# A nanobody against a bacterial death domain-containing protein

The binder, a nanobody, covered a helical surface of a bacterial death domain-containing protein, where hydrophobic side chains lay among amides and charged groups. Every structure here, and every effect on binding, came from computation rather than measurement.

Target sequence, possibly one domain of the full protein: MPAVVVANEWVETARLFGDPENVITDALRNYSIEQCQQRINQAVAQITGYKQQYHCDYKHFHRAIQIDESFLTQIEAQNPLWEEDTMEWEYWLEEQQVWLNRLGDILRR

Starting nanobody: QVQLVETGGGLVQPGGSLRLSCTASGFTFSDYAMTWYRQAPGKQRELVAVINDSGDTTNYTDSVRGRFTISRDNTKNMVYLQMNSLKPEDTAVYYCNVLNKKSWGQGTQVTVSS

The two are predicted to dock like this:
């Protein structure tokens, strides 16, 4: 199992606030939670943009472009790059889920 | 302007239950993941539970897993925390929040005591 060496100066700094191992672990946990939150927020912003642009959630959009020709015709008229948008929308949905899962793992520690 | 109003706190005996509610306004509620935090006296505020925008994904800290349930109603702009099997360690002020915002409401006090 890999280990990370922490300089003595930081161990002594941590000792000011409690047991150094616990202080360092808590700081890393909090930092990691914040980093996950930032990435989830980025994904949410992108997903929200697509919901507004296409006036529906992805589940509805994905099904409608496969089975509703008048919907597809309307989408093609609105945005000729809809296929690229579909790929990006799906990417951000997956990205959101990945970071939610990672946040969940951190919260369990 | 984001506004978050927490309600439902109170005094309860160990083993009891409470249901917290949060009314959210000033943003498109259904687009955002929502959270519950708590802050015990003399402690730092900690993240307790997360629910994604649709409500399909929830996550909890280990200390509350199996006892607390986060849920949401996007038609009412509400998020909830059902707290069962309450312990004295759960005593804190509870806050809801939007995952991507740093605005805090007043919170709601939960006290678990004999």
């Amino acid at each position: 199992m890999p280990a990370v060496v922490v300089a003595n100066e930081w161990v002594e700094t941590a000792r000011l606030f409690g047991d150094p191992e616990n202080v360092i672990t808590d700081a890393l946990r909090n930092y990691s939670i914040e980093q996950c939150q930032q990435r989830i927020n980025q994904a949410v912003a992108q997903i929200t943009g697509y919901k507004q642009q296409y006036h529906c959630d992805y589940k509805h959009f994905h099904r409608a472009i496969q089975i509703d020709e008048s919907f597809l015709t309307q989408i093609e008229a609105q945005n000729p790059l809809w296929e690229e948008d579909t790929m990006e929308w799906e990417y951000w949905l997956e990205e959101q889920q990945v970071w939610l899962n990672r946040l969940g793992d951190i919260l369990r520690r | 302007q984001v506004q978050l109003v927490e309600t439902g706190g109170g005094l309860v005996q160990p083993g009891g239950s409470l249901r917290l509610s949060c009314t959210a306004s000033g943003f498109t509620f259904s687009d955002y993941a929502m959270t519950w935090y708590r802050q015990a006296p003399g402690k730092q505020r900690e993240l307790v539970a997360v629910i994604n925008d649709s409500g399909d994904t929830t996550n909890y800290t280990d200390s509350v897993r199996g006892r607390f349930t986060i849920s949401r109603d996007n038609t009412k702009n509400m998020v909830y925390l059902q707290m069962n099997s309450l312990k004295p360690e759960d005593t804190a002020v509870y806050y809801c929040n939007v995952l991507n915002k740093k605005s805090w409401g007043q919170g709601t006090q939960v006290t678990v005591s004999s």

Residues are numbered sequentially along each chain, with no antibody numbering scheme. In the starting model, the binder's CDR1 reached Val44 and Lys51 of the target. CDR2 met Lys51, Gln97, Leu100 and Gly104, while CDR3 lay against Gln37, Ile40 and Asn41. The framework also took part, contacting the target's Gln37, Leu103, Leu107 and Arg108. Each variant was made from the best design so far and compared with it.

## D53M

With D53M, the binder was predicted to hold the target far less firmly. Asp53, in CDR2, had formed a salt bridge with the target's Lys51. Methionine is longer and uncharged, so it could not keep that pairing. The variant could not be placed reliably on the target, which left open whether the lost charge, the added bulk or something else was responsible. The starting design was kept.

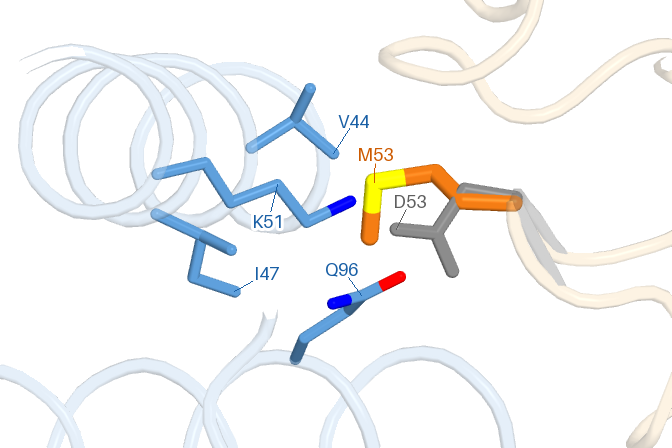
D53M laid onto the earlier design's pose, with the old side chain in gray, the new one in orange and the target's Val44, Ile47, Lys51 and Gln96 in blue. Here and below, any dashes link polar atoms that lie close in one sampled model; the text counts only contacts that most of the models share.

## L99T

Predicted binding dropped sharply with L99T. In CDR3, Leu99 had rested against the target's Gln37 and Ile40, while its backbone formed a hydrogen bond with Asn41. The variant's position on the target was uncertain. Threonine would bring a hydroxyl group to a spot beside an isoleucine, and burying a polar group without a partner is a plausible cost. Leucine stayed.

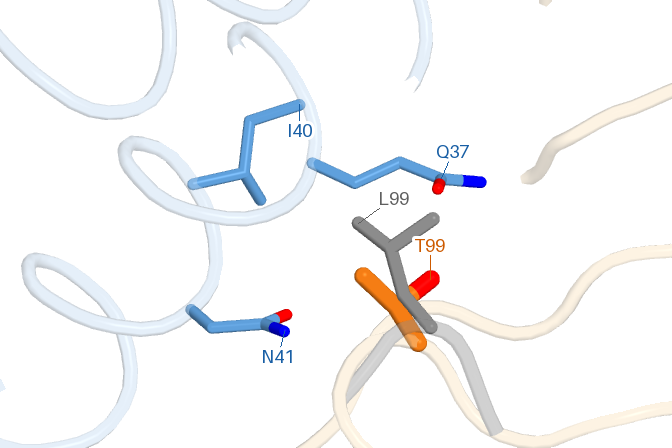
L99T laid onto the earlier design's pose, beside the target's Gln37, Ile40 and Asn41.

## D53G

D53G, placed in the starting design, shifted predicted binding unfavorably. Glycine removed the CDR2 side chain that had paired with the target's Lys51, and the model gave no dependable arrangement of the complex. Since glycine adds no bulk, crowding alone could not account for both losses at this position. Both replacements lacked the aspartate's carboxylate, making its absence the likelier shared cause. The change was dropped.

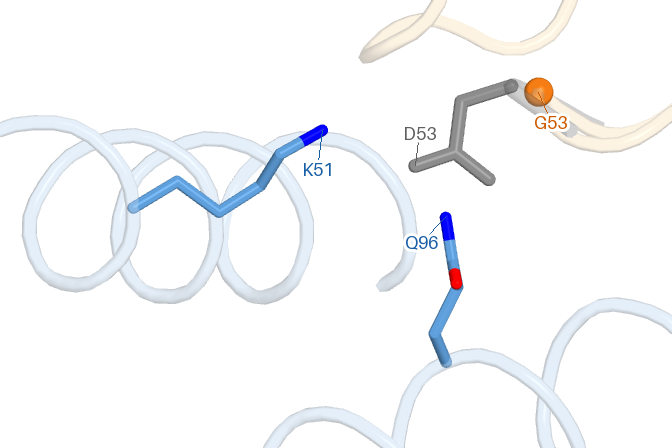
D53G, shown with the target's Lys51 and Gln96.

## T57D

With T57D, the binder was expected to hold the target less firmly. Thr57 of CDR2 had made a hydrogen bond with the target's Gln97. Aspartate can accept hydrogen bonds, but it cannot donate one as threonine does, and its charge is costly to shield from water. Either difference may have mattered, though the modelled complex was too uncertain to tell. Threonine was retained.

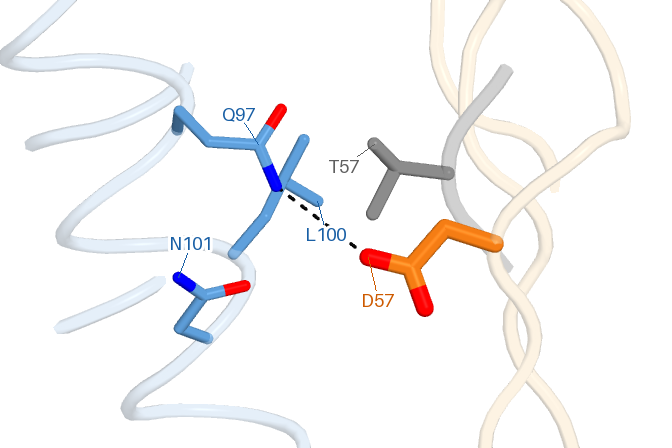
T57D, shown with the target's Gln97, Leu100 and Asn101.

## N59R

Computed binding fell steeply with N59R. Asn59, in CDR2, had lain against the target's Gly104 and formed a hydrogen bond with the backbone of its Leu100. A glycine in a helix lets a partner come very close, so arginine may simply have been too large for the space. Its positive charge would also have been near the target's Arg108. No trustworthy binding geometry emerged to test these ideas, and the starting design remained the best so far.

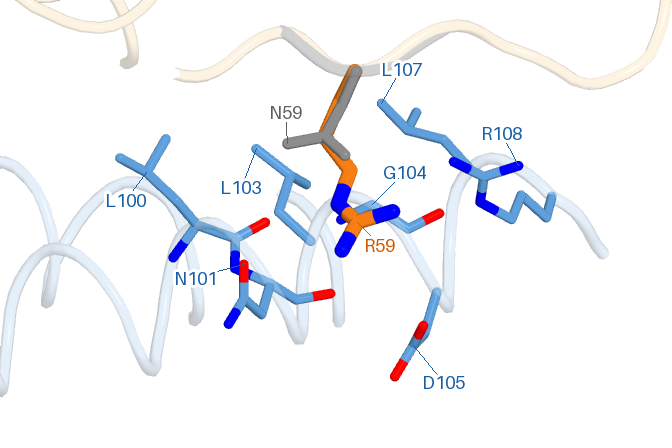
N59R laid onto the earlier design's pose, with target residues including Leu100, Gly104, Leu107 and Arg108.

## A33V

A33V, placed in the starting design, shifted predicted binding very favorably. Ala33, in CDR1, had made no consistent contact with the target. Valine reached far enough to brush the target's Ile40, Val44, Gln96 and Leu100, a mostly hydrophobic patch. These contacts were light for so large a gain, but the added methyl groups may have filled a gap and helped the binder settle against the helices. The variant became the best design so far, and Val33 was carried forward.

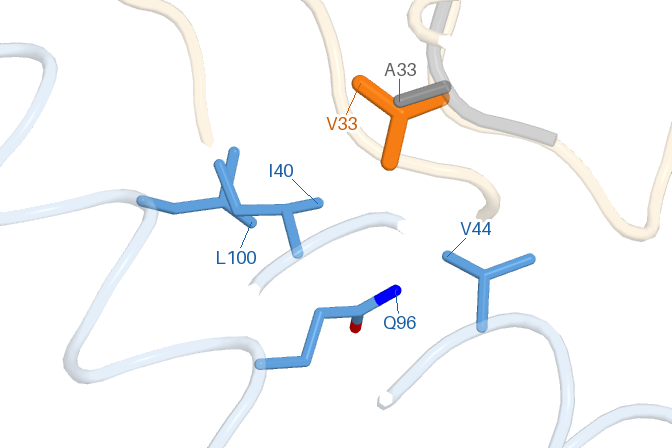
A33V, shown with the target's Ile40, Val44, Gln96 and Leu100.

## D31I

With D31I, the modelled binder held the target much less firmly than the A33V design did. Asp31 of CDR1 had formed a salt bridge with the target's Lys51. Isoleucine leaned on the target's Thr48 instead, and the neighboring binder residue Tyr32 lost its contact with Val44. The new nonpolar contact apparently could not make up for the missing charge pair and the disturbed tyrosine. Aspartate stayed.

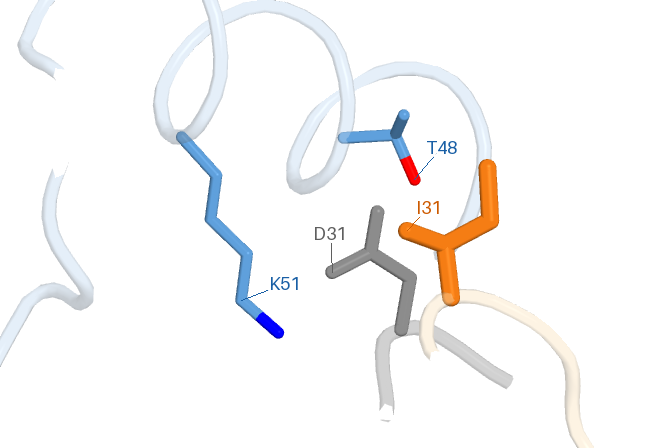
D31I, shown with the target's Thr48 and Lys51.

## S30R

Predicted binding stayed about level with S30R. Ser30, in CDR1, had only grazed the target's Lys51, and arginine made no lasting contact at all. Elsewhere, the binder's Val50 came to rest against the target's Leu103, without a net benefit. Position 30 seemed to lie at the rim of the interface, where a long charged side chain could point into solvent. The change was not adopted.

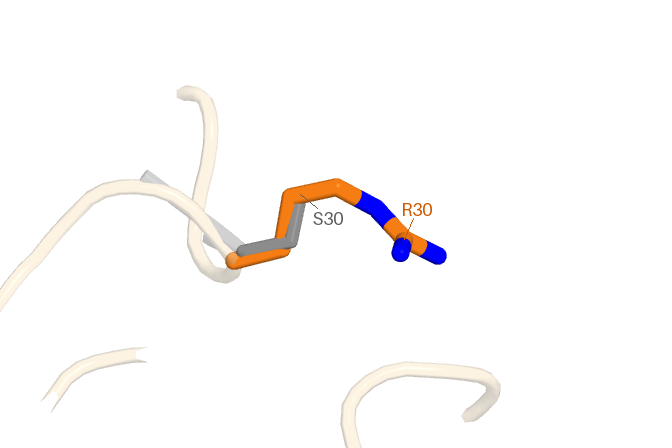
S30R, with no target residue close enough to be drawn.

## N52H

N52H, introduced into the A33V design, shifted predicted binding very unfavorably. Asn52 of CDR2 had been in only faint contact with the target's Gln97 and Leu100, and the histidine variant could not be positioned with any certainty. Such light contacts did not explain the size of the loss. The imidazole ring may have been too bulky, or asparagine may have supported the shape of the loop. Asn52 was kept.

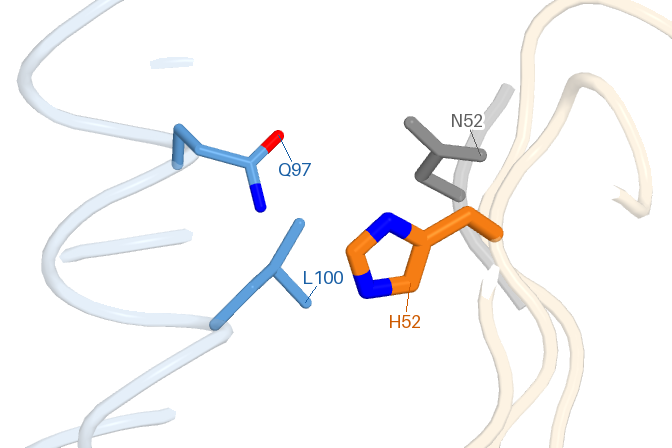
N52H, shown with the target's Gln97 and Leu100.

## N59V

With N59V, the binder was predicted to hold the target about as firmly as before. Valine kept this CDR2 position's contact with the target's Gly104 but gave up the hydrogen bond to the Leu100 backbone. Elsewhere, the binder's Val33 settled against the target's Ile40, the backbone of Leu99 formed a hydrogen bond with Asn41, and Asn100 met Gln37.

The hydrogen bond at position 59 was therefore either dispensable or offset by these gains. Taken with the arginine result, this suggested that a compact side chain mattered more than a polar one. The A33V design remained the best so far.

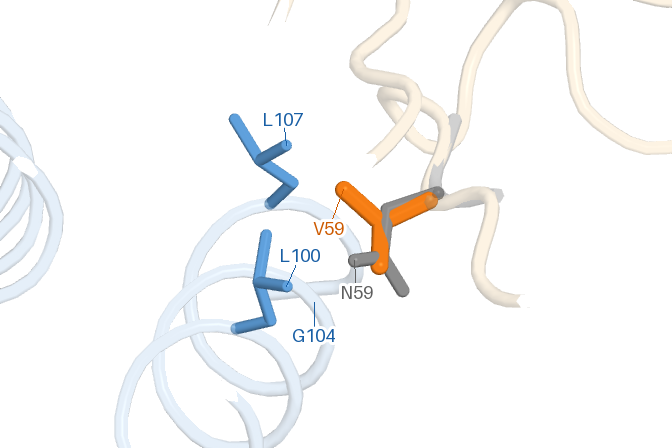
N59V, shown with the target's Leu100, Gly104 and Leu107.

## L99R

Computed binding dropped heavily with L99R. The change replaced the CDR3 leucine that lay against the target's Gln37 and Ile40 with a long, charged side chain, and the model no longer settled on a reliable complex. Threonine and arginine differ greatly in size, yet both fared badly here, which pointed to polarity as their common problem. Leucine was again retained.

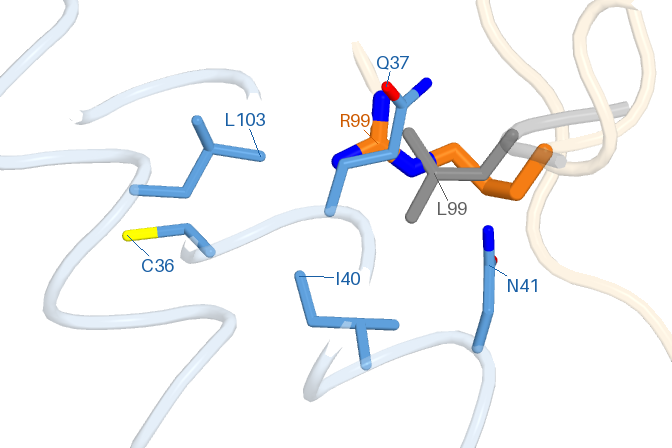
L99R laid onto the earlier design's pose, with the target's Cys36, Gln37, Ile40, Asn41 and Leu103.

## K101N

K101N, placed in the A33V design, left predicted binding about where it was. The binder's Lys101, in CDR3, had just skimmed the target's Gln37, and the shorter asparagine made no persistent contact. Neither the lysine's charge nor its reach appeared to contribute much. The change was not carried forward.

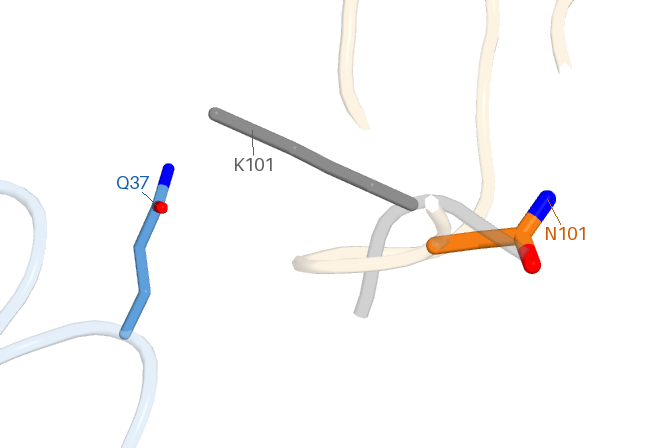
K101N, shown with the target's Gln37.

## L99V

With L99V, the binder was predicted to hold the target more firmly. Valine kept leucine's contacts with the target's Gln37 and Ile40 and also lay against Asn41. The binder's Val33 now rested on Ile40, while Asn100 pressed against the target's Gln37 and made a backbone hydrogen bond with it.

A shorter hydrophobic side chain may have let CDR3 sit closer to the helix. Threonine has nearly the same shape as valine, so its poor result supported a need for nonpolar character, although it had been tested before Val33 was present. A33V/L99V became the best design so far.

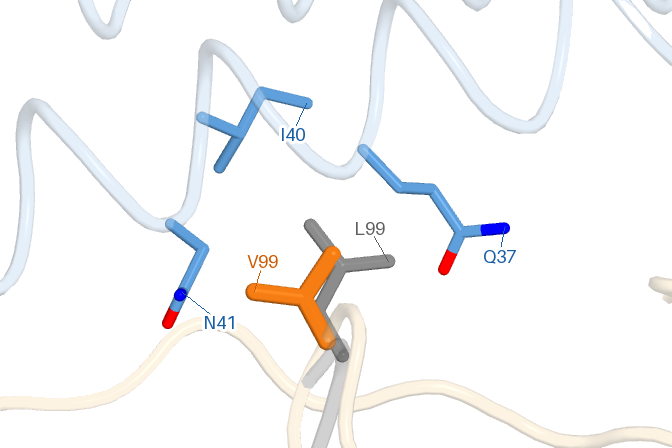
L99V, shown with the target's Gln37, Ile40 and Asn41.

## D53M revisited

Predicted binding dropped when D53M was made in the A33V/L99V design. Here the binder's Asp53 had only marginal contact with the target's Lys51 and Gln96. Methionine lay against the target's Val44 and Ile47, but these added hydrophobic contacts did not yield a better design.

Aspartate was thus preferred even without a clear salt bridge. It may have offered a looser attraction to Lys51 or helped to shape CDR2, and either role would also fit the earlier methionine and glycine results. Asp53 stayed.

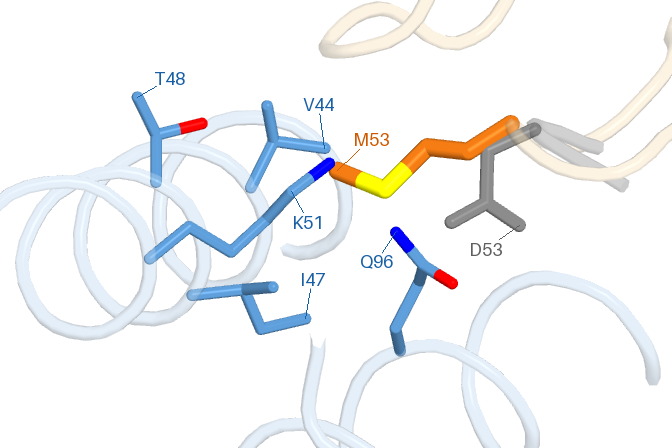
D53M, shown with the target's Val44, Ile47, Thr48, Lys51 and Gln96.

## N100L

N100L, placed in the A33V/L99V design, shifted predicted binding unfavorably. The binder's Asn100, in CDR3, had fitted against the target's Gln37, Gln38 and Asn41, with a backbone hydrogen bond to Gln37. Leucine kept only the contact with Asn41. This part of the target is lined with amides, which probably suited a small polar side chain better than a hydrocarbon. The change was dropped.

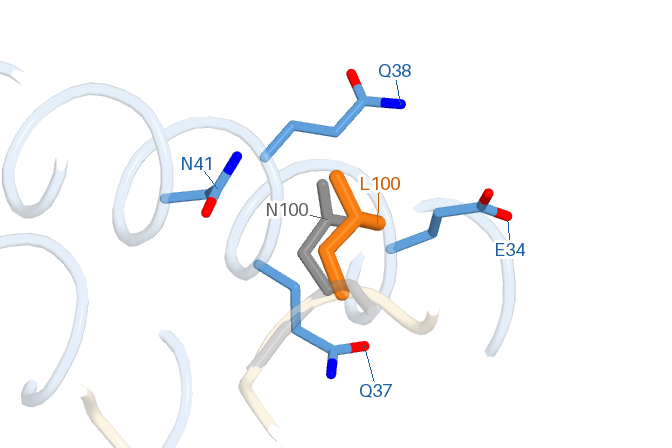
N100L, shown with the target's Glu34, Gln37, Gln38 and Asn41.

## N100R

With N100R, the binder was expected to hold the target far less firmly. Arginine retained only asparagine's contact with the target's Gln38, losing the backbone hydrogen bond to Gln37, and the binder's Val99 came away from Asn41. No salt bridge formed with the target's nearby Glu34. Polarity alone was evidently not enough, and both replacements may have been too large to keep CDR3 seated. Asn100 was retained.

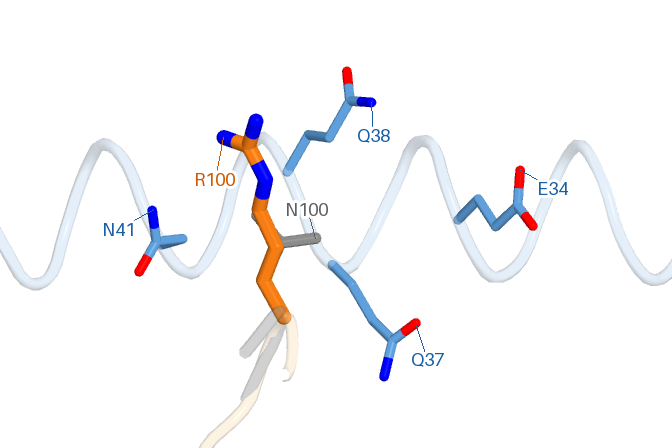
N100R, shown with the target's Glu34, Gln37, Gln38 and Asn41.

## The final design

The best design overall was A33V/L99V, with a confidently modelled interface and much stronger predicted binding than the starting nanobody.

Final sequence: QVQLVETGGGLVQPGGSLRLSCTASGFTFSDYVMTWYRQAPGKQRELVAVINDSGDTTNYTDSVRGRFTISRDNTKNMVYLQMNSLKPEDTAVYYCNVVNKKSWGQGTQVTVSS

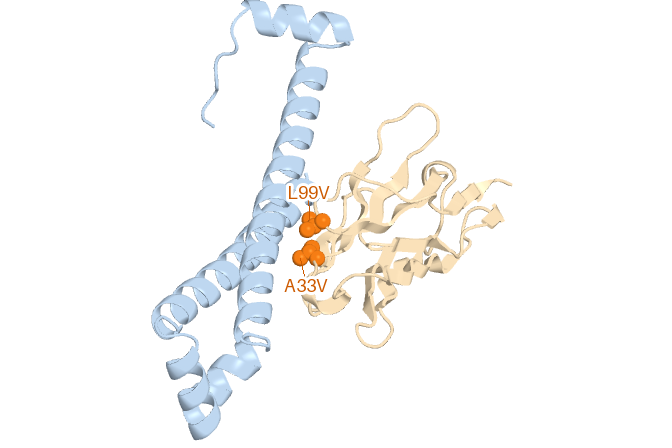
The whole final complex, with the target in pale blue, the binder in pale orange and the side chains changed by A33V/L99V as orange spheres.

## What this target wants from a binder

The predictions favored compact hydrophobic side chains around the target's Ile40, supplied by valine at binder positions 33 and 99. Around this center, they favored keeping the polar residues: Asp31 paired with the target's Lys51, Asp53 nearby, Thr57 bonded to Gln97, and Asn100 among Gln37, Gln38 and Asn41. Position 52 did better with asparagine than histidine, while position 59, facing the target's Gly104, accepted asparagine or valine. Positions 30 and 101 each tolerated a change without benefit.

Other contacts in the final model were never tested by substitution. The binder's Tyr32 lay against the target's Val44, Leu47 and Val50 covered Leu103, and Leu47 and Asp62 met Leu107. The binder's Tyr37 and Thr61 formed hydrogen bonds with the target's Gln37 and Arg29, respectively, and Lys102 paired with Glu34.

The predictions disfavored polar or charged side chains at binder position 99, a charge like aspartate's at 57, and larger residues at 52, 59 and 100. They also disfavored giving up the aspartates near the target's Lys51, even in exchange for new hydrophobic contacts.